Shaping a minibinder to the surface of Wag31

The binder covers a long surface on Wag31, a cell wall synthesis protein from Actinomycetes. That surface runs from strand and loop residues, across a helix bearing aspartates, to a second helix that mixes charged and hydrophobic side chains.

Target sequence: MTEHPARPTFRQAGFLQTGYAVADVDDFLDRVFAAIATGGVVPDILTARFATTRRGYDMAEVDQFLDEVVADLGGGAPAELTEEERAQEQQLRDMIRDLKDKKGR

Starting minibinder, 73 residues: SAPAGEPVDRQDIRRFKYLLRRALEFYVRERGLSQSFVREVMRRVGERLNDYWERGASMDDLFEMVRRVLEEV

Every structure and outcome here is computed, and none rests on a binding measurement. Each round applies changes to the current lead, the best design so far. Residues belong to the binder unless identified as the target's.

What is the effect of R10W+Y27T+F63L on binding? Negative, the prediction says, so the starting design stays. On helix 1, W10 trades a salt bridge with target D63 for a hydrogen bond and loses target Y20, while T27 keeps only target I96 among the tyrosine's partners. On helix 3, L63 lets go of target Q88 and Q91. Any of these losses could be responsible.

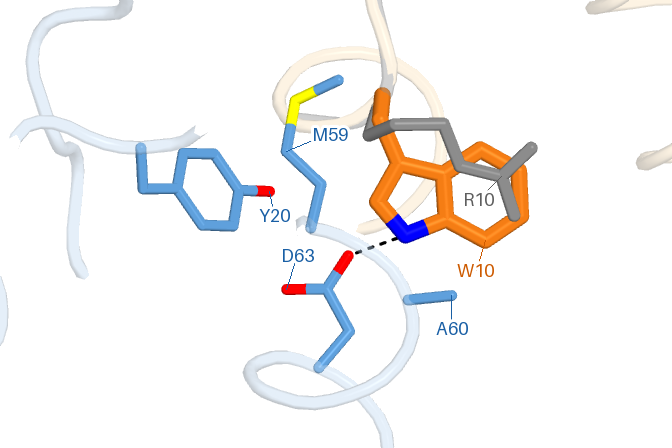
R10W near target Y20, M59 and D63, with the old side chain overlaid in gray, the new one orange and target residues blue. These views use one predicted model apiece and draw its polar contacts as dashes; a bond that most other predictions lack is treated as absent in the text.

Rank Y18F+F63P+V66Q against the current lead: which binds more strongly? The lead is predicted to. F18 still lies against target L46 and V70, but P63 abandons the patch around target L92 and M95, and Q66 also leaves that methionine. Lost hydrophobic contact is a plausible cause, and proline may also distort helix 3.

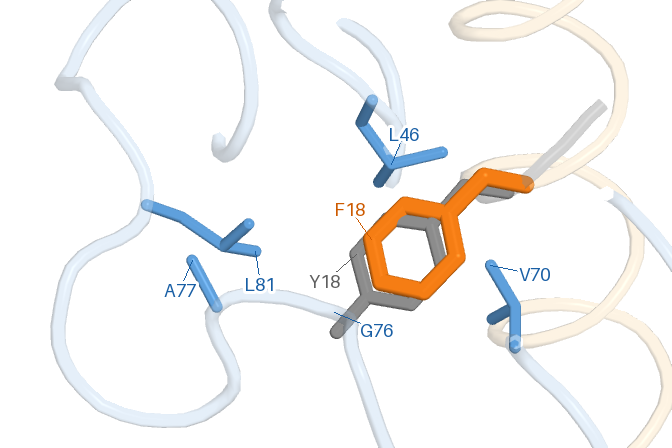
Y18F among target L46, V70, A77 and L81.

I need a binder at least as good as the current lead. Does R21V clear that bar? No, it is predicted to fall short. R21, on helix 1, only grazes target A71, and valine finds no lasting partner, so direct contacts explain little. Elsewhere, hydrogen bonds from Q11 to the target T47 backbone and from Y27 to target D101 disappear, so the effect may be indirect.

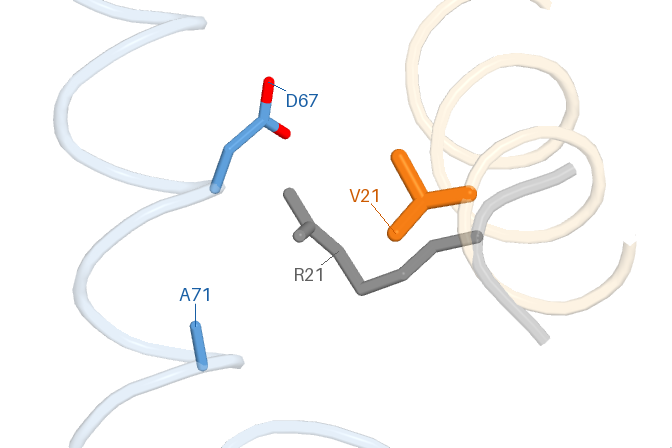
R21V beside target D67 and A71.

Does A4P+Q11V+F26R strengthen or weaken the complex? It strengthens the modelled complex and becomes the current lead. Loop position 4 stays off the target. V11 gives up glutamine's hydrogen bond but still rests on target T47 and R49, while R26, like the phenylalanine before it, lies against target R93, despite their shared charge. Nearby, R14 loses its hydrogen bond to target Y20 and gains contact with target L46 and L66. That shift may help, but no single change can take the credit.

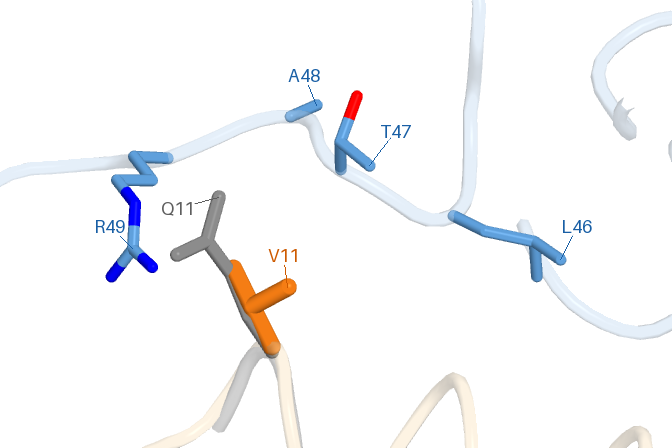
Q11V at the target loop from L46 to R49.

What does R10M+R31K+F63N do to binding? The predicted effect is strongly negative. M10 still touches target Y20 but cannot supply arginine's hydrogen bond to it or the salt bridge to target D63. The small, polar N63 merely brushes target Q91, L92 and M95, which phenylalanine covers. Since K31 preserves the salt bridge to target D101, the other two changes are the likelier causes.

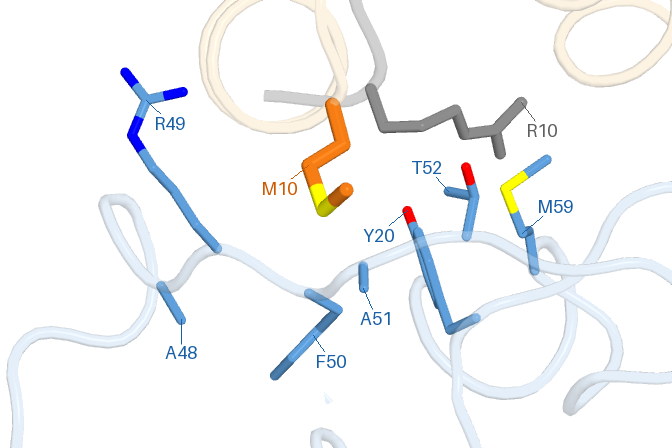
R10M with target Y20, M59 and the stretch from A48 to T52.

Which binds more strongly, R10V or the current lead? The lead, by prediction. Valine is too short and nonpolar to replace arginine's hydrogen bond to target Y20, contact with target M59 and salt bridge to target D63. R14 also loses hydrogen bonds to the target backbone. This lone change suggests that reach and polar chemistry matter at position 10.

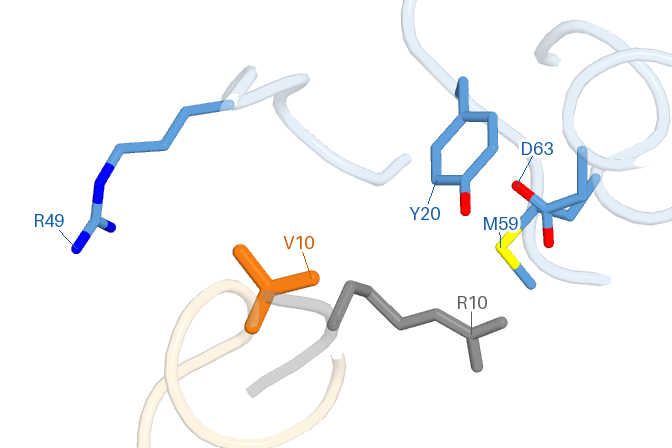
R10V near target Y20, R49, M59 and D63.

Is K17R+F63L at least as good as the current lead? Yes, it surpasses it in predicted binding and is carried forward. R17 keeps lysine's salt bridge to target D67 and adds close contact with target D63 and D67. L63 retains target L92 and M95 while releasing target Q88 and Q91, and N50 on helix 2 now reaches target M59. Arginine's broader charged end may suit the acidic helix, although neither change is tested alone.

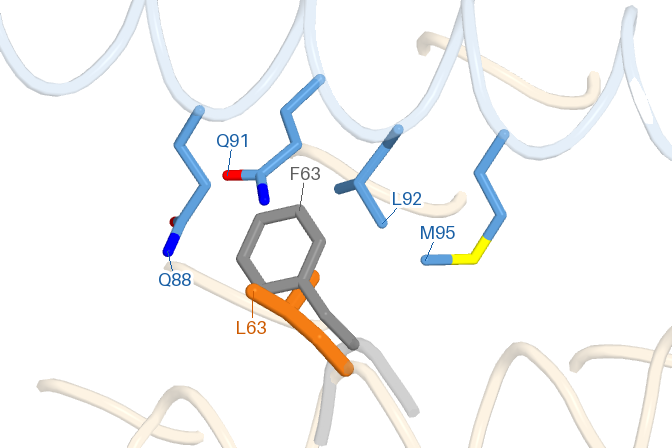
F63L facing target Q88, Q91, L92 and M95.

Does R17K+L19I+R26Y strengthen or weaken the complex? It is predicted to weaken it. K17 holds the salt bridge to target D67 but loses arginine's extra packing. I19 exchanges target Q88 for target E89, and Y26 stays against target R93. Removing the like charge there is not enough to improve this combination, perhaps because position 17 fits less closely and F16 slips off target L92.

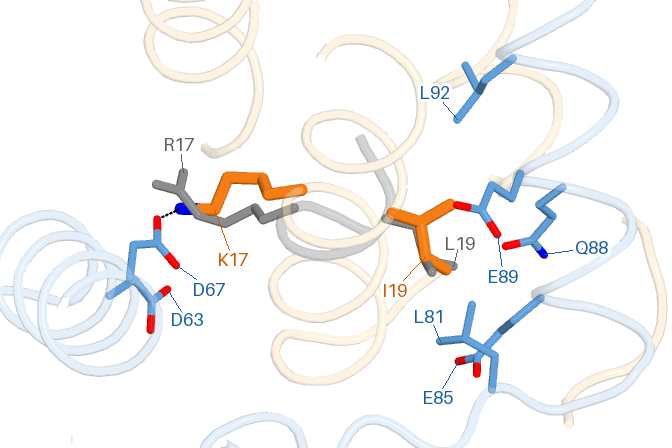
L19I and R17K with target D63, D67, L81, E85, Q88 and E89.

What is the predicted effect of R15V+L20F+E54A on binding? Negative. V15 still touches target E85 but cannot form arginine's salt bridge. F20 adds target I96 to its contact with target L92. On helix 2, A54 loses a glancing contact with target T18, while W53 leaves that threonine and N50 leaves target M59. These losses apparently outweigh the larger ring's added contact.

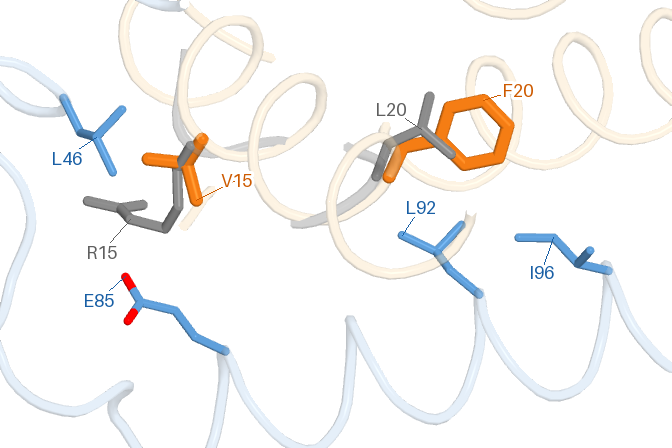
R15V and L20F with target L46, E85, L92 and I96.

Rank R10N+R26Q against the current lead: which is the stronger binder? The lead, by a wide predicted margin. Q26 replaces a like-charge pairing with a hydrogen bond to target R93, which looks favorable. N10, however, only rests against target Y20, without arginine's hydrogen bond or its links to target M59 and D63. Given the R10V result, position 10 is the main suspect.

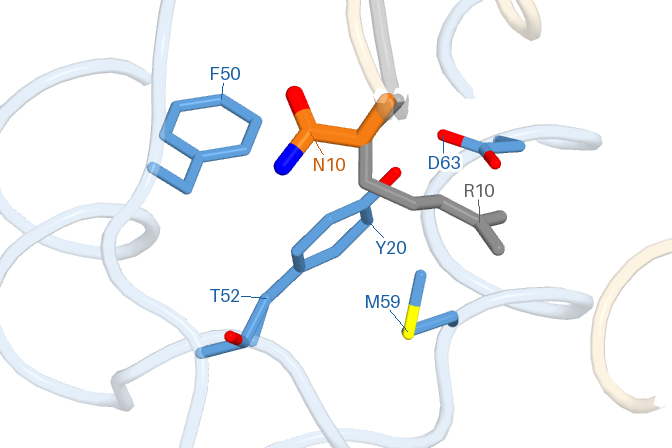
R10N among target Y20, F50, T52, M59 and D63.

Does L70K meet the standard of the current lead? No, its computed binding falls short. Near the end of helix 3, leucine sits against target M95, I96 and L99. Lysine keeps the latter two and hydrogen bonds to the target I96 backbone, but loses the methionine and a backbone hydrogen bond with target K100. A charged tip probably suits this greasy patch less well.

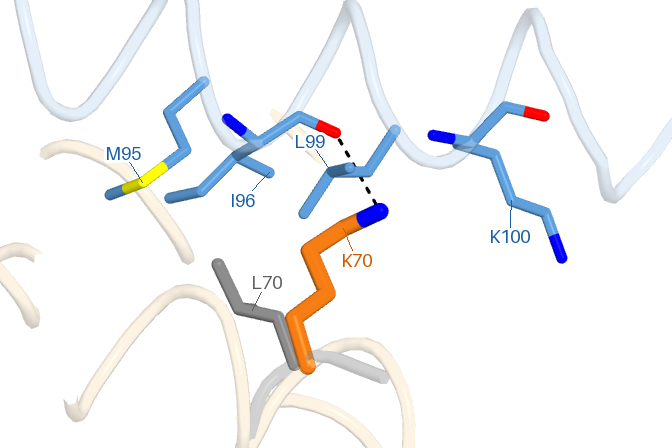
L70K beside target M95, I96, L99 and K100.

Does R10A+Y27F tighten or loosen the complex? It loosens the modelled complex greatly. Alanine reaches none of arginine's partners, target Y20, M59 and D63. F27 keeps its ring against target I96 and K100 but lacks the hydroxyl that bonds to target D101. Polar links thus vanish at both ends of helix 1, though their shares of the damage cannot be separated.

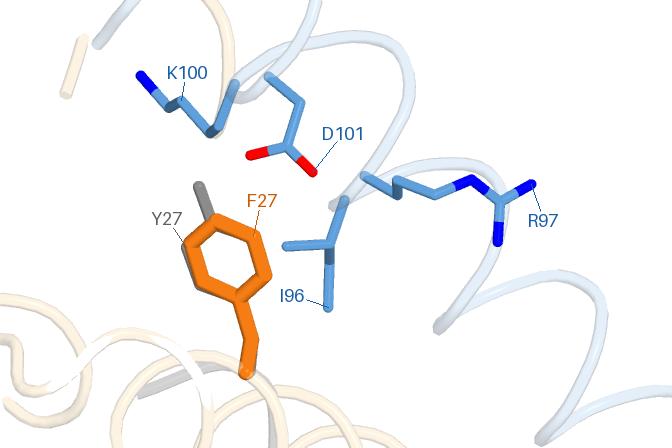
Y27F with target I96, R97, K100 and D101.

What is the effect of L19R on binding? Positive in the prediction, and this variant takes over as the current lead. Arginine preserves leucine's contacts with target L81, E85 and Q88, then adds a salt bridge to that glutamate, a hydrogen bond to that glutamine and contact with target E89. Nearby, R15 gains a hydrogen bond to the target E80 backbone. Arginine's stem seems to do leucine's job while its tip satisfies the acidic surroundings.

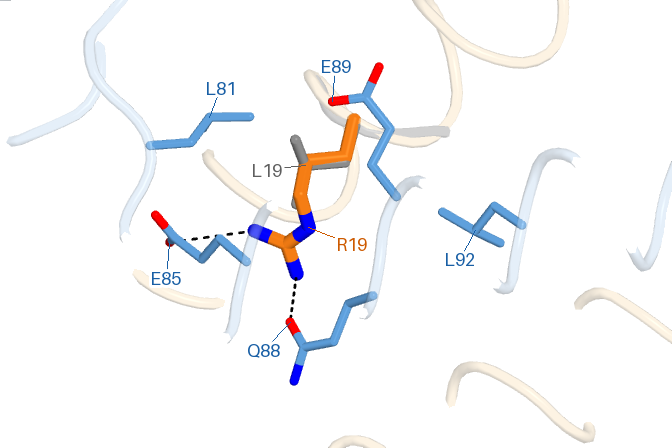
L19R among target L81, E85, Q88, E89 and L92.

Between I13H+R19G+Y27D and the current lead, which binds more strongly? The lead is predicted to be far stronger. Position 13 is peripheral with either side chain. G19 erases arginine's network around target E85 and may destabilize helix 1. D27 gains a salt bridge to target R93 and keeps target I96, but loses the ring's contact with target K100. The new charge pair appears to be poor compensation.

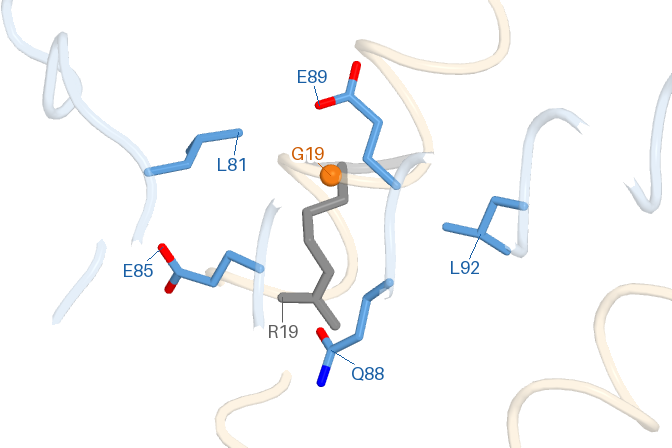
R19G opposite target L81, E85, Q88, E89 and L92.

If the current lead sets the bar, does R15K+R17H+R19Q clear it? No, predicted binding falls far short. K15 keeps the salt bridge to target E85 but loses target L46 and the target E80 backbone. H17 touches target D67 without a salt bridge, and Q19 swaps its salt bridge with target E85 for a hydrogen bond to that residue's backbone. Although R21 now pairs with target D67, the replacements together seem to lack the arginines' reach and charge.

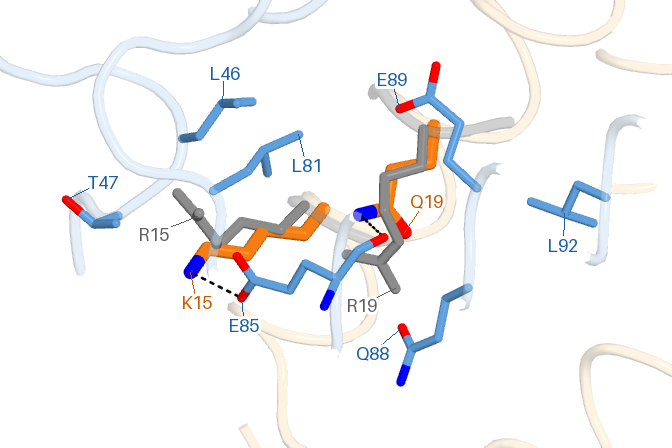
R19Q and R15K with target L46, L81, E85, Q88 and E89.

Does V11Q+R15I+W53Y strengthen or weaken the complex? It is expected to weaken it severely. Q11 adds hydrogen bonds to target R49 and the target T47 backbone. But I15 forfeits arginine's links to target E80 and E85, and Y53 loses tryptophan's hold on target T18 and M59. R14 also leaves target L46 and L66. The combined losses probably overwhelm the new hydrogen bonds.

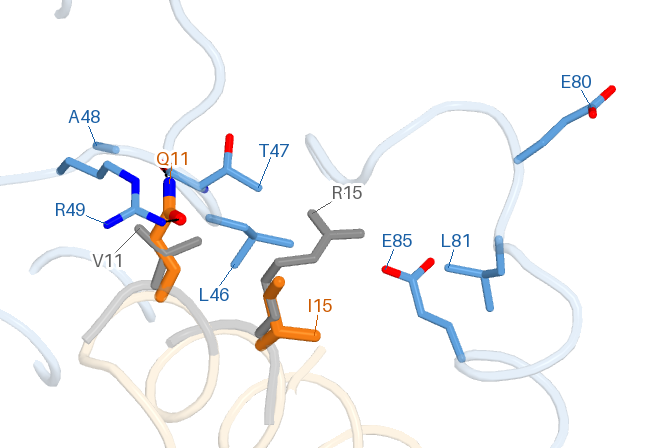
V11Q and R15I near target L46, T47, R49, E80 and E85.

How does A23G affect binding? Negatively, according to the prediction. Alanine's methyl group on helix 1 nestles against target L92 and R93, whereas glycine only skims the surface, and neighboring R22 loses its packing against target E89. A small gap and a more flexible helix are both reasonable explanations.

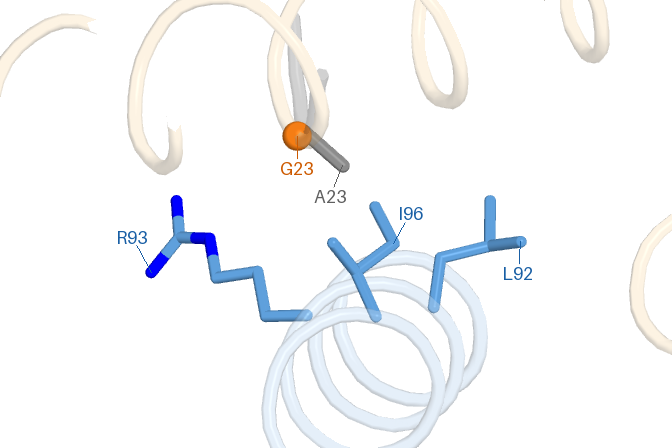
A23G beside target L92, R93 and I96.

The best design overall comes from the L19R round and carries A4P+Q11V+K17R+L19R+F26R+F63L. It is predicted to bind far better than the starting design, with a confidently modelled interface.

Final sequence: SAPPGEPVDRVDIRRFRYRLRRALERYVRERGLSQSFVREVMRRVGERLNDYWERGASMDDLLEMVRRVLEEV

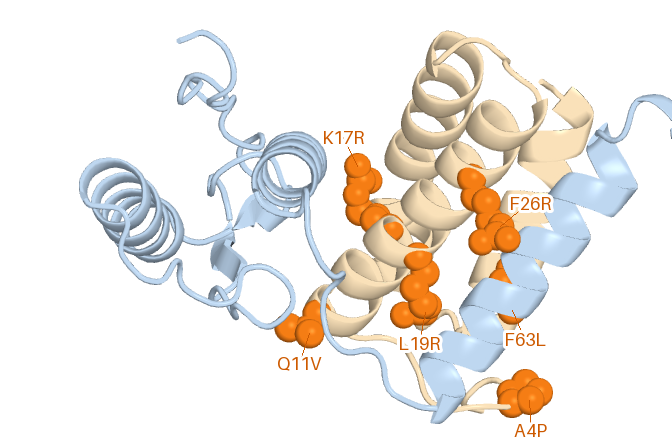
The whole final complex, with the target pale blue, the binder pale orange and side chains that differ from the start as orange spheres.

The predictions favor a binder whose first helix presents arginines to the target's acidic residues: R10 and R14 to target D63 and nearby target Y20, R17 to target D67, R15 and R19 to target E85, and R22 to target E89. Single changes support positions 10 and 19. The case for 15 and 17 comes from combined changes, and that for 14 and 22 from contacts alone.

They also favor hydrophobic cover from target L92 to L99, with a small alanine at 23 and leucine at 70. Leucine appears sufficient at 63, while the rings of Y27, against target I96 and K100, and W53, against target T18 and M59, look worth keeping on less direct evidence. The predictions argue against short or neutral replacements for the interface arginines, valine at 21, glycine or proline within the contacting helices, and lysine at 70.